# Nanobody variants against a streptococcal DUF2812 protein

The target was a DUF2812 domain-containing protein from Streptococcus. Every structure and binding effect described here was predicted, and none was measured.

Target sequence: MIKFKLFFKSTEKEEEWIDKVQKSGYAFTGINSFLPAFYYFKRDKEKDKMSIKMDFKKYMSKDDYANYITLFEDSGWKHISGSRWGGLHYFQKIKPETSSEIFSDQESKSAMAMSYYKYTCEHAFFSLFYFFLLIRTTSITIFDPKSWYLTQGLWEMQGKIFWLAFLFETPFALLRILPMFYFLISGIYYITRAVKPKEIIN

Starting nanobody: EVQLLESGGGEVQPGGSLRLSCAASGFTISSYPMHWYRQAPGKQREWVSTILRSGSTLYAESVKGRFTISRDNAKNTLYLQMSSLRAEDTAVYYCARPGYEGSSAFVWGQGTLVTVKP

The two are predicted to dock like this:
Amino acid sequence: MIKFKLFFKSTEKEEEWIDKVQKSGYAFTGINSFLPAFYYFKRDKEKDKMSIKMDFKKYMSKDDYANYITLFEDSGWKHISGSRWGGLHYFQKIKPETSSEIFSDQESKSAMAMSYYKYTCEHAFFSLFYFFLLIRTTSITIFDPKSWYLTQGLWEMQGKIFWLAFLFETPFALLRILPMFYFLISGIYYITRAVKPKEIIN
Amino acid sequence: EVQLLESGGGEVQPGGSLRLSCAASGFTISSYPMHWYRQAPGKQREWVSTILRSGSTLYAESVKGRFTISRDNAKNTLYLQMSSLRAEDTAVYYCARPGYEGSSAFVWGQGTLVTVKP
């Protein structure tokens, strides 16, 4: 089962939402790497799933990532989803008696929330900035499919010459528009995730 | 400059004890969770112990009951008291601080060698 959820007021609210879906007869299995608003669940009739906790990290080297995963797994937290290239990491308790203290440090939670807020603001700005640059520096727009094509005089061509030129360029036109869609969608996603953490600790 | 400097390593008999120290400079040790890792020759680094900002401690299963992590905030120093040492505890021991605000890179010390000889 795939669930779409775009924004939360905090990582704690996201944790609560995932736990709610698990209680309804599903097990959380991961999040989409390219569209991280798509949450993957599999049917699991076990009534009490262990809770999910989240952490945010920027890029990590392979060695730092291995050390990071080892810390949590040896502390009793199974890594469910996350990437060493940066972002949110999702962990699940292995046993009911596993300590949550690694996640409960108030100053670490505030620092994580602020770091994630800055990260999402930067990515929102970068994504929308590049989207604007692509529009500004090319004649291509998402809302005008004729602008996706670069062949001079294409739309004035007649007969089979038109169809030969149009069909030949169509794959390239699609490849040109994909980055614009990606930066726009990514920018909107990061705007919805950029929640200032005043609610956690002042 | 943020730095970590380990000391207290050495050679010891099985069942012996050692106390490792990690002097921190450039930051306040109580403001971060602090870790001990170890790396045996030819193996990946493995997590040993953590002391949280609250002072709560966590241990890997292989060292529970034998190792004790602590800190002295006045000296800005992290400690690992190792007891009942075994041959498999032979490794280079590292202290580590997790990334600070805006950074995910661990800060590592140079390491101190602990050898448990039969």
């Amino acid at each position: 089962m795939i669930k779409f959820k775009l924004f939360f007021k905090s990582t704690e609210k996201e944790e609560e939402w995932i736990d709610k879906v698990q209680k309804s007869g599903y097990a959380f299995t991961g999040i989409n790497s390219f569209l991280p608003a798509f949450y993957y669940f599999k049917r699991d009739k076990e009534k009490d799933k262990m809770s999910i906790k989240m952490d945010f990290k920027k890029y990590m080297s392979k060695d730092d990532y291995a050390n990071y995963i080892t810390l949590f797994e040896d502390s009793g937290w199974k890594h469910i989803s996350g990437s060493r290239w940066g972002g949110l990491h999702y962990f699940q308790k292995i046993k009911p008696e596993t300590s949550s203290e690694i996640f409960s440090d108030q100053e670490s939670k505030s620092a994580m929330a602020m770091s994630y807020y800055k990260y999402t603001c930067e990515h929102a700005f970068f994504s929308l900035f590049y989207f604007f640059l692509l529009i500004r520096t090319t004649s291509i727009t998402i809302f005008d499919p004729k602008s996706w094509y670069l062949t001079q005089g294409l739309w004035e061509m007649q007969g089979k010459i038109f169809w030969l030129a149009f069909l030949f360029e169509t794959p390239f036109a699609l490849l040109r528009i994909l980055p614009m869609f990606y930066f726009l969608i990514s920018g909107i996603y990061y705007i919805t995730r950029a929640v200032k953490p005043k609610e956690i600790i002042n | 400059e943020v730095q970590l400097l380990e000391s207290g390593g050495g050679e010891v008999q099985p069942g012996g004890s050692l106390r490792l120290s990690c002097a921190a400079s450039g930051f306040t040790i109580s403001s971060y969770p602090m870790h001990w890792y170890r790396q045996a020759p030819g193996k990946q680094r493995e997590w040993v112990s953590t002391i949280l900002r609250s002072g709560s401690t966590l241990y890997a299963e292989s060292v529970k009951g034998r190792f004790t992590i602590s800190r002295d905030n006045a000296k800005n120093t992290l400690y690992l008291q190792m007891s009942s040492l075994r041959a498999e505890d032979t490794a280079v021991y590292y202290c580590a601080r997790p990334g600070y605000e805006g950074s995910s890179a661990f800060v590592w010390g140079q390491g101190t060698l602990v050898t448990v000889k039969p």

Numbering runs sequentially along each chain and follows no antibody scheme. At the start, the binder's H35 and framework residues Y37, W47 and W108 lay against a target helix, spanning N67 to S75. CDR2 met a largely acidic target patch of E101, I102, D105 and E107, while CDR3 touched target K57, K58 and D64. Edited residues always belong to the binder, and each step began from the incumbent, the best design so far.

## Step 1: P33N+R53S

P33 in CDR1 had no steady contact, while R53 in CDR2 formed salt bridges with target D105 and E107. The pair was predicted to weaken binding. The variant could not be placed reliably, so lost charge pairing was only a possible cause.

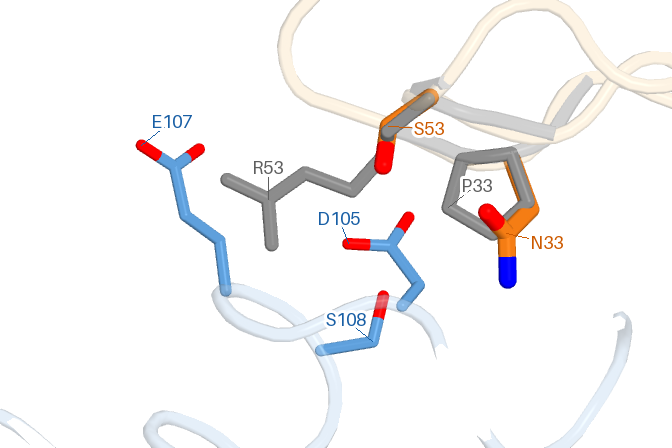
P33N+R53S overlaid on the earlier pose near target D105, E107 and S108, with old side chains gray, new ones orange and target residues blue. Each close-up shows one of several predicted models, with close polar atoms joined by dashes; the discussion ignores those that don't recur across predictions.

## Step 2: S56T+S104T

S56 in CDR2 hydrogen-bonded to target E101. S104 in CDR3 rested on target K57 and bonded to the K58 backbone. The result was a predicted loss, with no dependable pose. Threonine keeps the hydroxyl, but its extra methyl may have crowded either site.

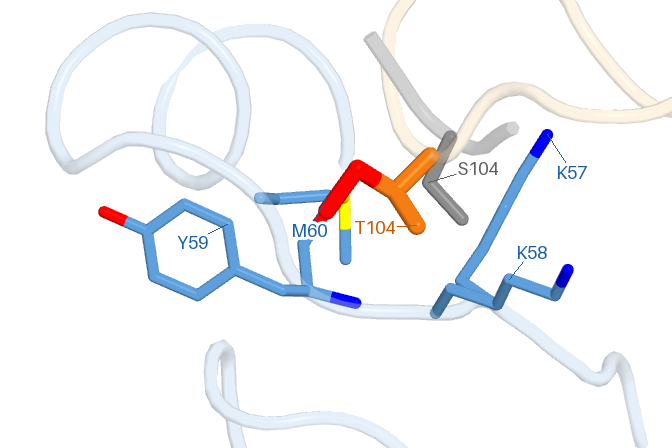
S104T beside target K57, K58, Y59 and M60.

## Step 3: R53S+S104T

This step combined the edits at R53, which paired with target D105 and E107, and S104, beside target K57 and K58. It was expected to hurt. The binding geometry was uncertain, and neither edit could be blamed individually.

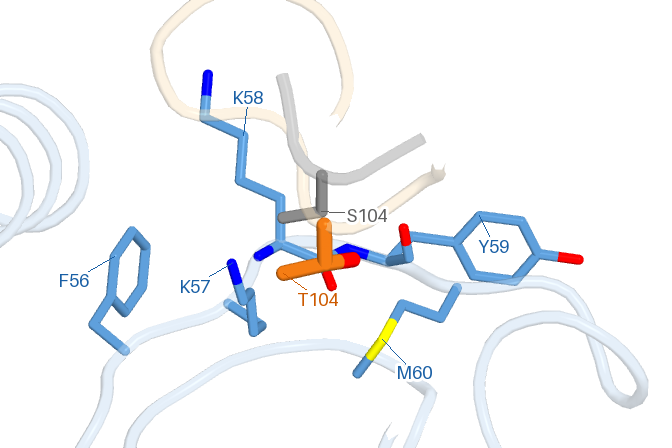
S104T overlaid on the earlier pose, with target F56 through M60.

## Step 4: P98L+G99S

Neither P98 nor G99, both in CDR3, touched the target consistently. Replacing them gave a large predicted gain, and this variant became the incumbent.

The pose shifted. L98 packed against target Y68, L71 and F72, and the S99 backbone hydrogen-bonded to target K57. Leucine plausibly buried a hydrophobic patch on the helix, while replacing proline and glycine may have reshaped the loop. The two contributions were not separated.

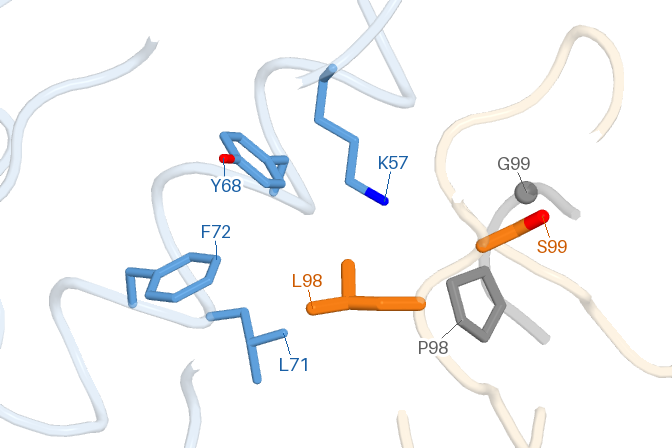
P98L+G99S with target K57, Y68, L71 and F72.

## Step 5: R53S+S99Q

In the incumbent, R53 only rested against target D105, and S99 bonded through its backbone to target K57. The edits were predicted to strengthen binding, and both were carried forward.

S53 hydrogen-bonded to D105, and Q99 kept the backbone bond. With its salt bridges already gone, arginine may have become dispensable, which would fit the losses in steps 1 and 3. The partner edits differed, however, so this remained an inference.

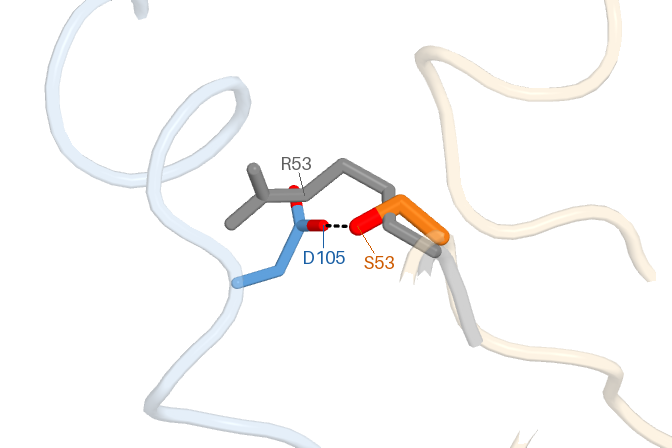
R53S beside target D105, with the old binder overlaid on the new pose.

## Step 6: S56K+A105L

S56 hydrogen-bonded to target E101. A105 in CDR3 sat against target M60 and D64, with a backbone bond to D64. The pair was predicted to be strongly deleterious.

K56 bonded to target S99, and L105 additionally reached target K57 and Y68. However, binder Q99 lost its bond to K57, and binder Y100 its packing against target S115. The bulkier leucine may have displaced CDR3, though lysine could also have contributed.

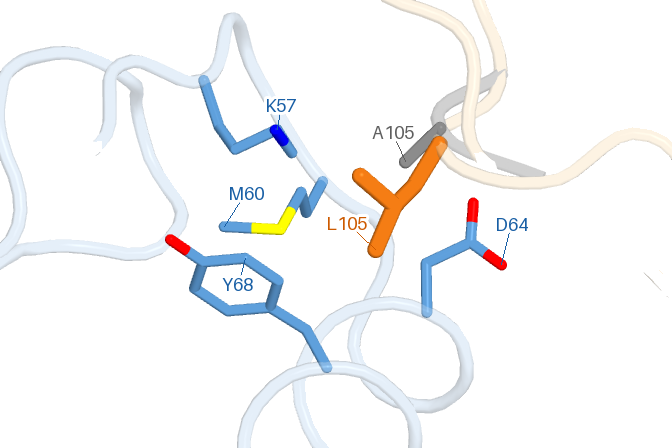
A105L among target K57, M60, D64 and Y68.

## Step 7: L52K+Y100T

L52 in CDR2 lay against target E101 and I102. Y100 in CDR3 contacted target D55, K57, A111, M112 and S115, hydrogen-bonding to D55 and, through its backbone, to S115. A large predicted loss followed.

T100 retained only M112, and K52 merely grazed target S99 and E101. Removing the broad aromatic contact probably mattered, as might placing a charge beside the hydrophobic I102.

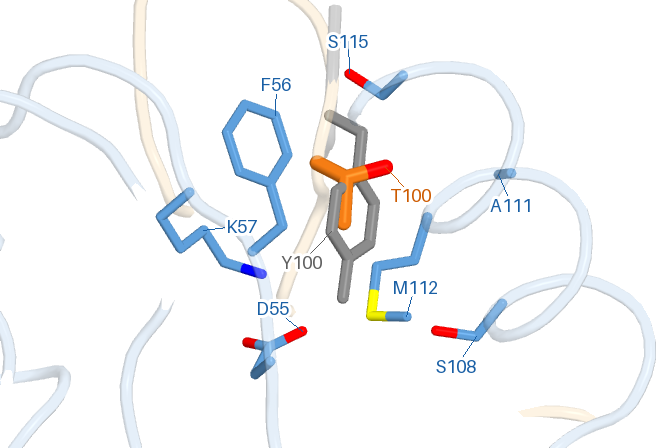
Y100T with target D55, K57, A111, M112 and S115.

## Step 8: P33L+L52Y

P33 now touched target D105, and L52 covered target E101 and I102. The edits were predicted to be neutral and were not kept.

Y52 preserved both contacts, and L33 added I102, but binder S53 lost its bond to D105. Larger uncharged residues seemed to fit here, with gains and losses perhaps cancelling.

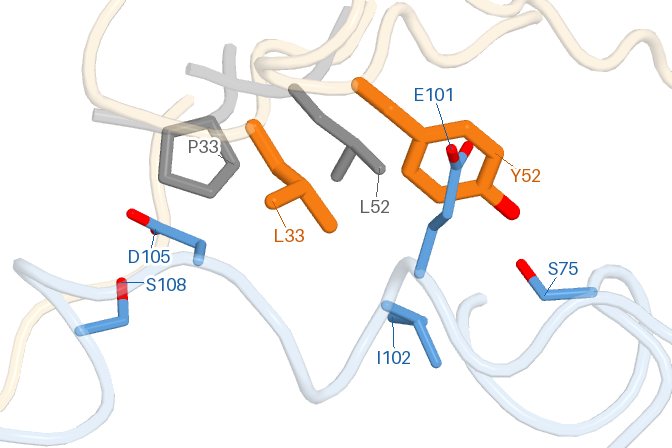
P33L+L52Y near target E101, I102 and D105.

## Step 9: L58G+L98I

L58 in CDR2 leaned on target I102, and L98 on target L71. This combination was predicted to be harmful.

G58 made no stable contact, whereas I98 still met L71. Lost packing or greater flexibility at position 58 could explain the result, although isoleucine's different branching could not be excluded.

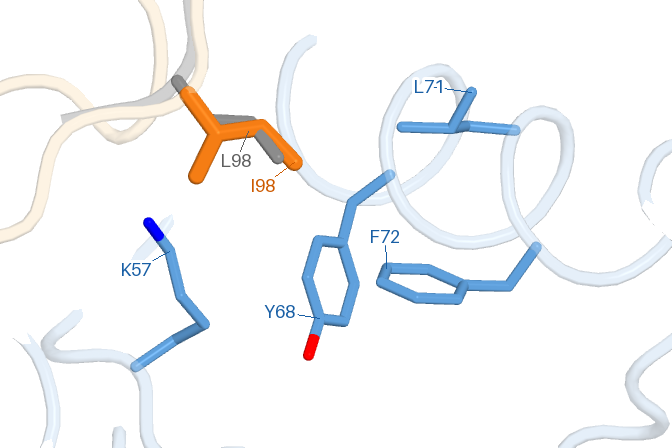
L98I with target K57, Y68, L71 and F72.

## Step 10: P33D+A105S

P33 contacted target D105, and A105 contacted target M60 and D64. The pair was predicted to be harmless, and the incumbent stayed.

S105 kept the backbone bond to D64, consistent with a small residue fitting there. D33 brought a negative charge close to D105, and new contacts elsewhere may have offset any repulsion.

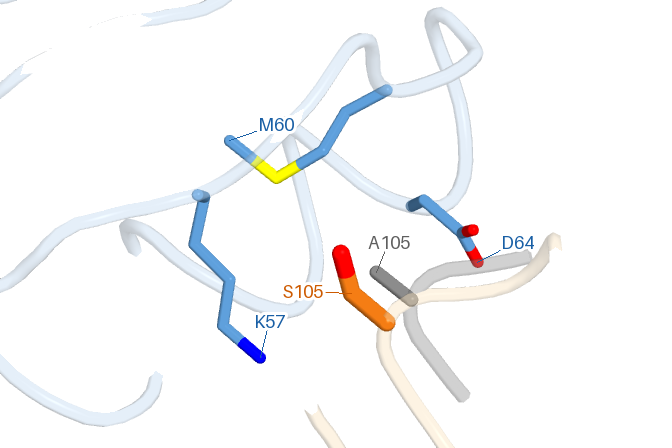
A105S beside target K57, M60 and D64.

## Step 11: L58W+Y100E

L58 touched target I102, while Y100 bridged target D55 and the helix around M112. The edits were expected to hurt badly, and no reliable pose emerged. Glutamate may have been repelled by D55 while giving up the ring's packing, and tryptophan may have been too large.

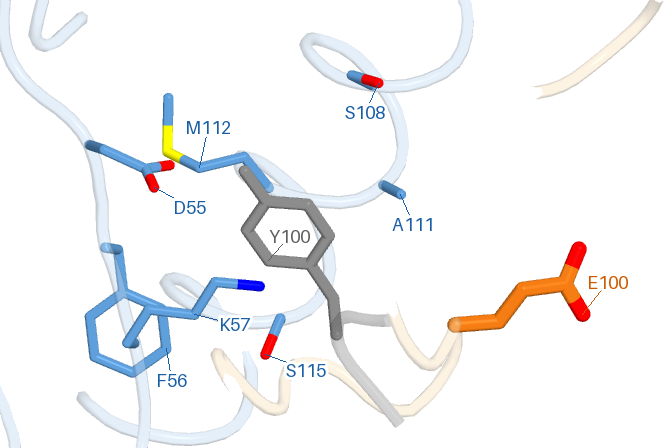
Y100E overlaid on the earlier pose near target D55, K57, M112 and S115.

## Step 12: L58E+A105P

L58 packed against target I102, and A105 against target M60 and D64. Predicted binding was essentially unchanged, so neither edit was retained.

E58 only brushed target S75 and S99, suggesting that leucine was not essential. P105, which lacks an amide hydrogen, lost the backbone bond but fitted against target K57, M60 and D64.

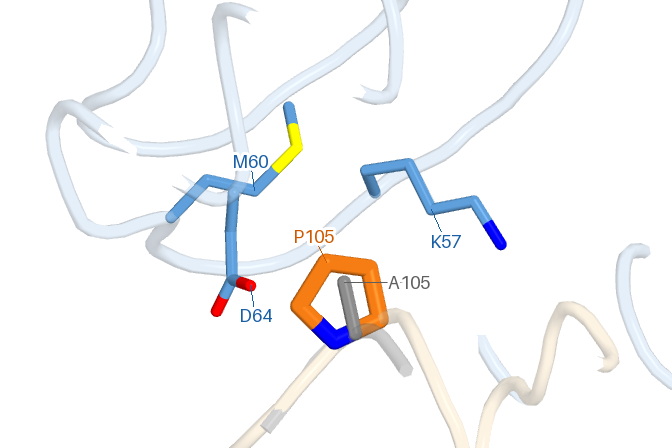
A105P with target K57, M60 and D64.

## Step 13: S31R+S104R

S31 in CDR1 lightly touched target E107, and S104 now hydrogen-bonded to target D64. The pair was predicted to be neutral, leaving the incumbent in place.

R31 formed a salt bridge with E107, but binder positions 104 and 105 both lost their bonds to D64. One change may have balanced the other.

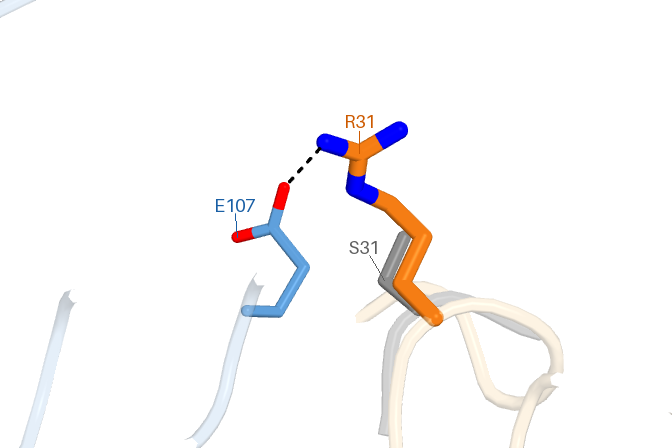
S31R beside target E107.

## Step 14: S56L+A105R

S56 bonded to target E101, and A105 nestled against target M60 and D64. The outcome was a large predicted loss without a trustworthy pose. As in step 6, both small residues had grown, so crowding at 105 and removal of the hydroxyl at 56 were each plausible causes.

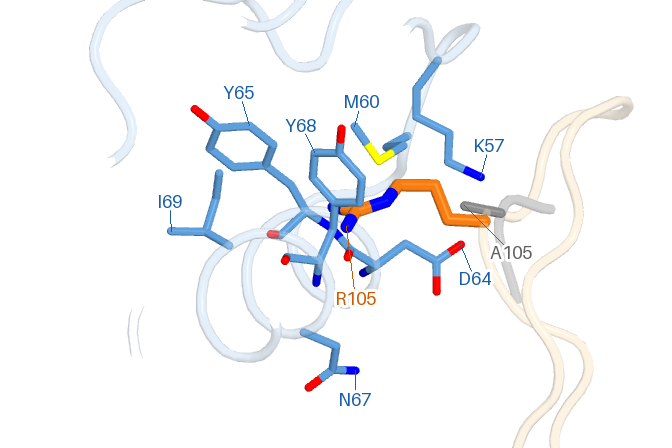
A105R overlaid on the earlier pose near target K57, M60, D64 and Y68.

## Step 15: H35F+Y100D

H35 in CDR1 rested on target L71, and Y100 spanned target D55 and the helix around M112. The edits were predicted to weaken binding sharply. The complex could not be modelled confidently. A short acid near D55 seemed a likely liability, though H35F was never tested alone.

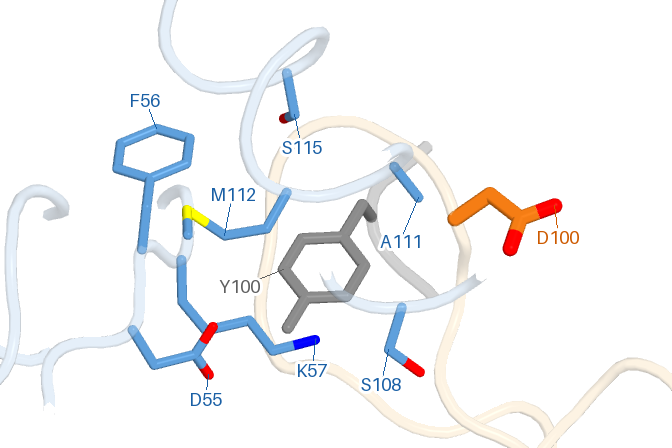
Y100D overlaid on the earlier pose near target D55, K57, M112 and S115.

## Step 16: Y100F+F106M

Y100 hydrogen-bonded to target D55, and F106 in CDR3 lay across target D64, N67 and Y68. The pair was predicted to be very harmful, and the pose was unresolved. Phenylalanine keeps the ring, so the missing hydroxyl, the loss of an aromatic at 106, or both may have been responsible.

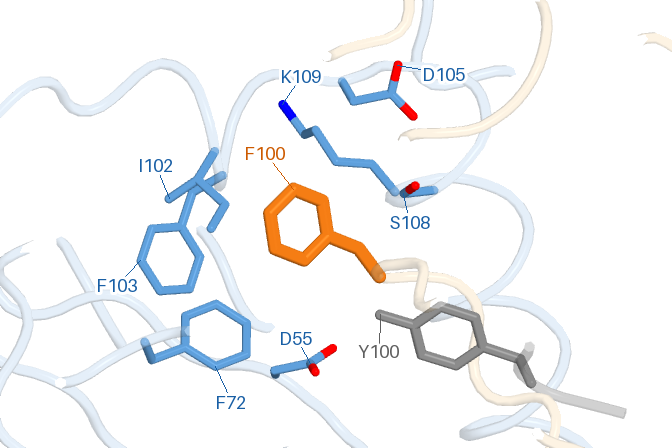
Y100F overlaid on the earlier pose, with target residues including D55, F72 and S108.

## The final design and what the target favors

The best design came from step 5 and carried R53S+P98L+G99Q relative to the start. It represented a large predicted gain, with moderate confidence in the modelled interface.

Final sequence: EVQLLESGGGEVQPGGSLRLSCAASGFTISSYPMHWYRQAPGKQREWVSTILSSGSTLYAESVKGRFTISRDNAKNTLYLQMSSLRAEDTAVYYCARLQYEGSSAFVWGQGTLVTVKP

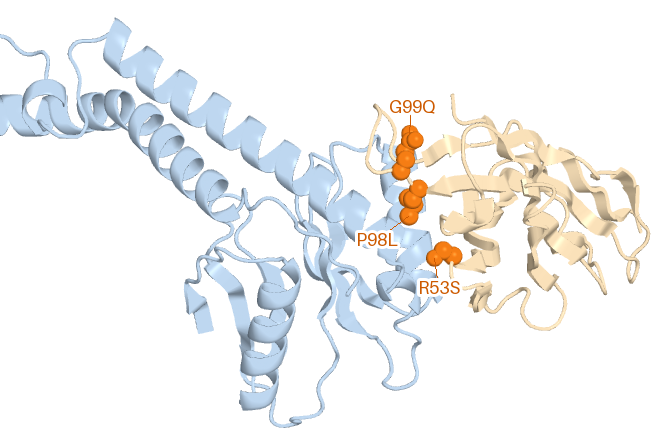
The final complex, with the target pale blue, the binder pale orange and side chains that differ from the start as orange spheres.

The predictions favored a CDR3 with leucine at 98 against target L71, a backbone at 99 able to bond to target K57, and tyrosine at 100 between target D55 and the helix around M112. Every variant replacing Y100 showed a large predicted loss, although each carried a second edit. Compact residues (alanine, serine or proline) were tolerated at 105. Binder H35, Y37, W47, F106 and W108 supplied rings along the target helix from D64 to S75.

In CDR2, the predictions favored leucine or tyrosine at 52 against target I102, with serines at 53 and 56 bonding to target D105 and E101. They argued against acids at 100, enlarging 56 and 105 together, and pairing glycine at 58 with isoleucine at 98. Extra contacts brought no predicted benefit in the variants that also broke the CDR3 bond to K57 or those to D64.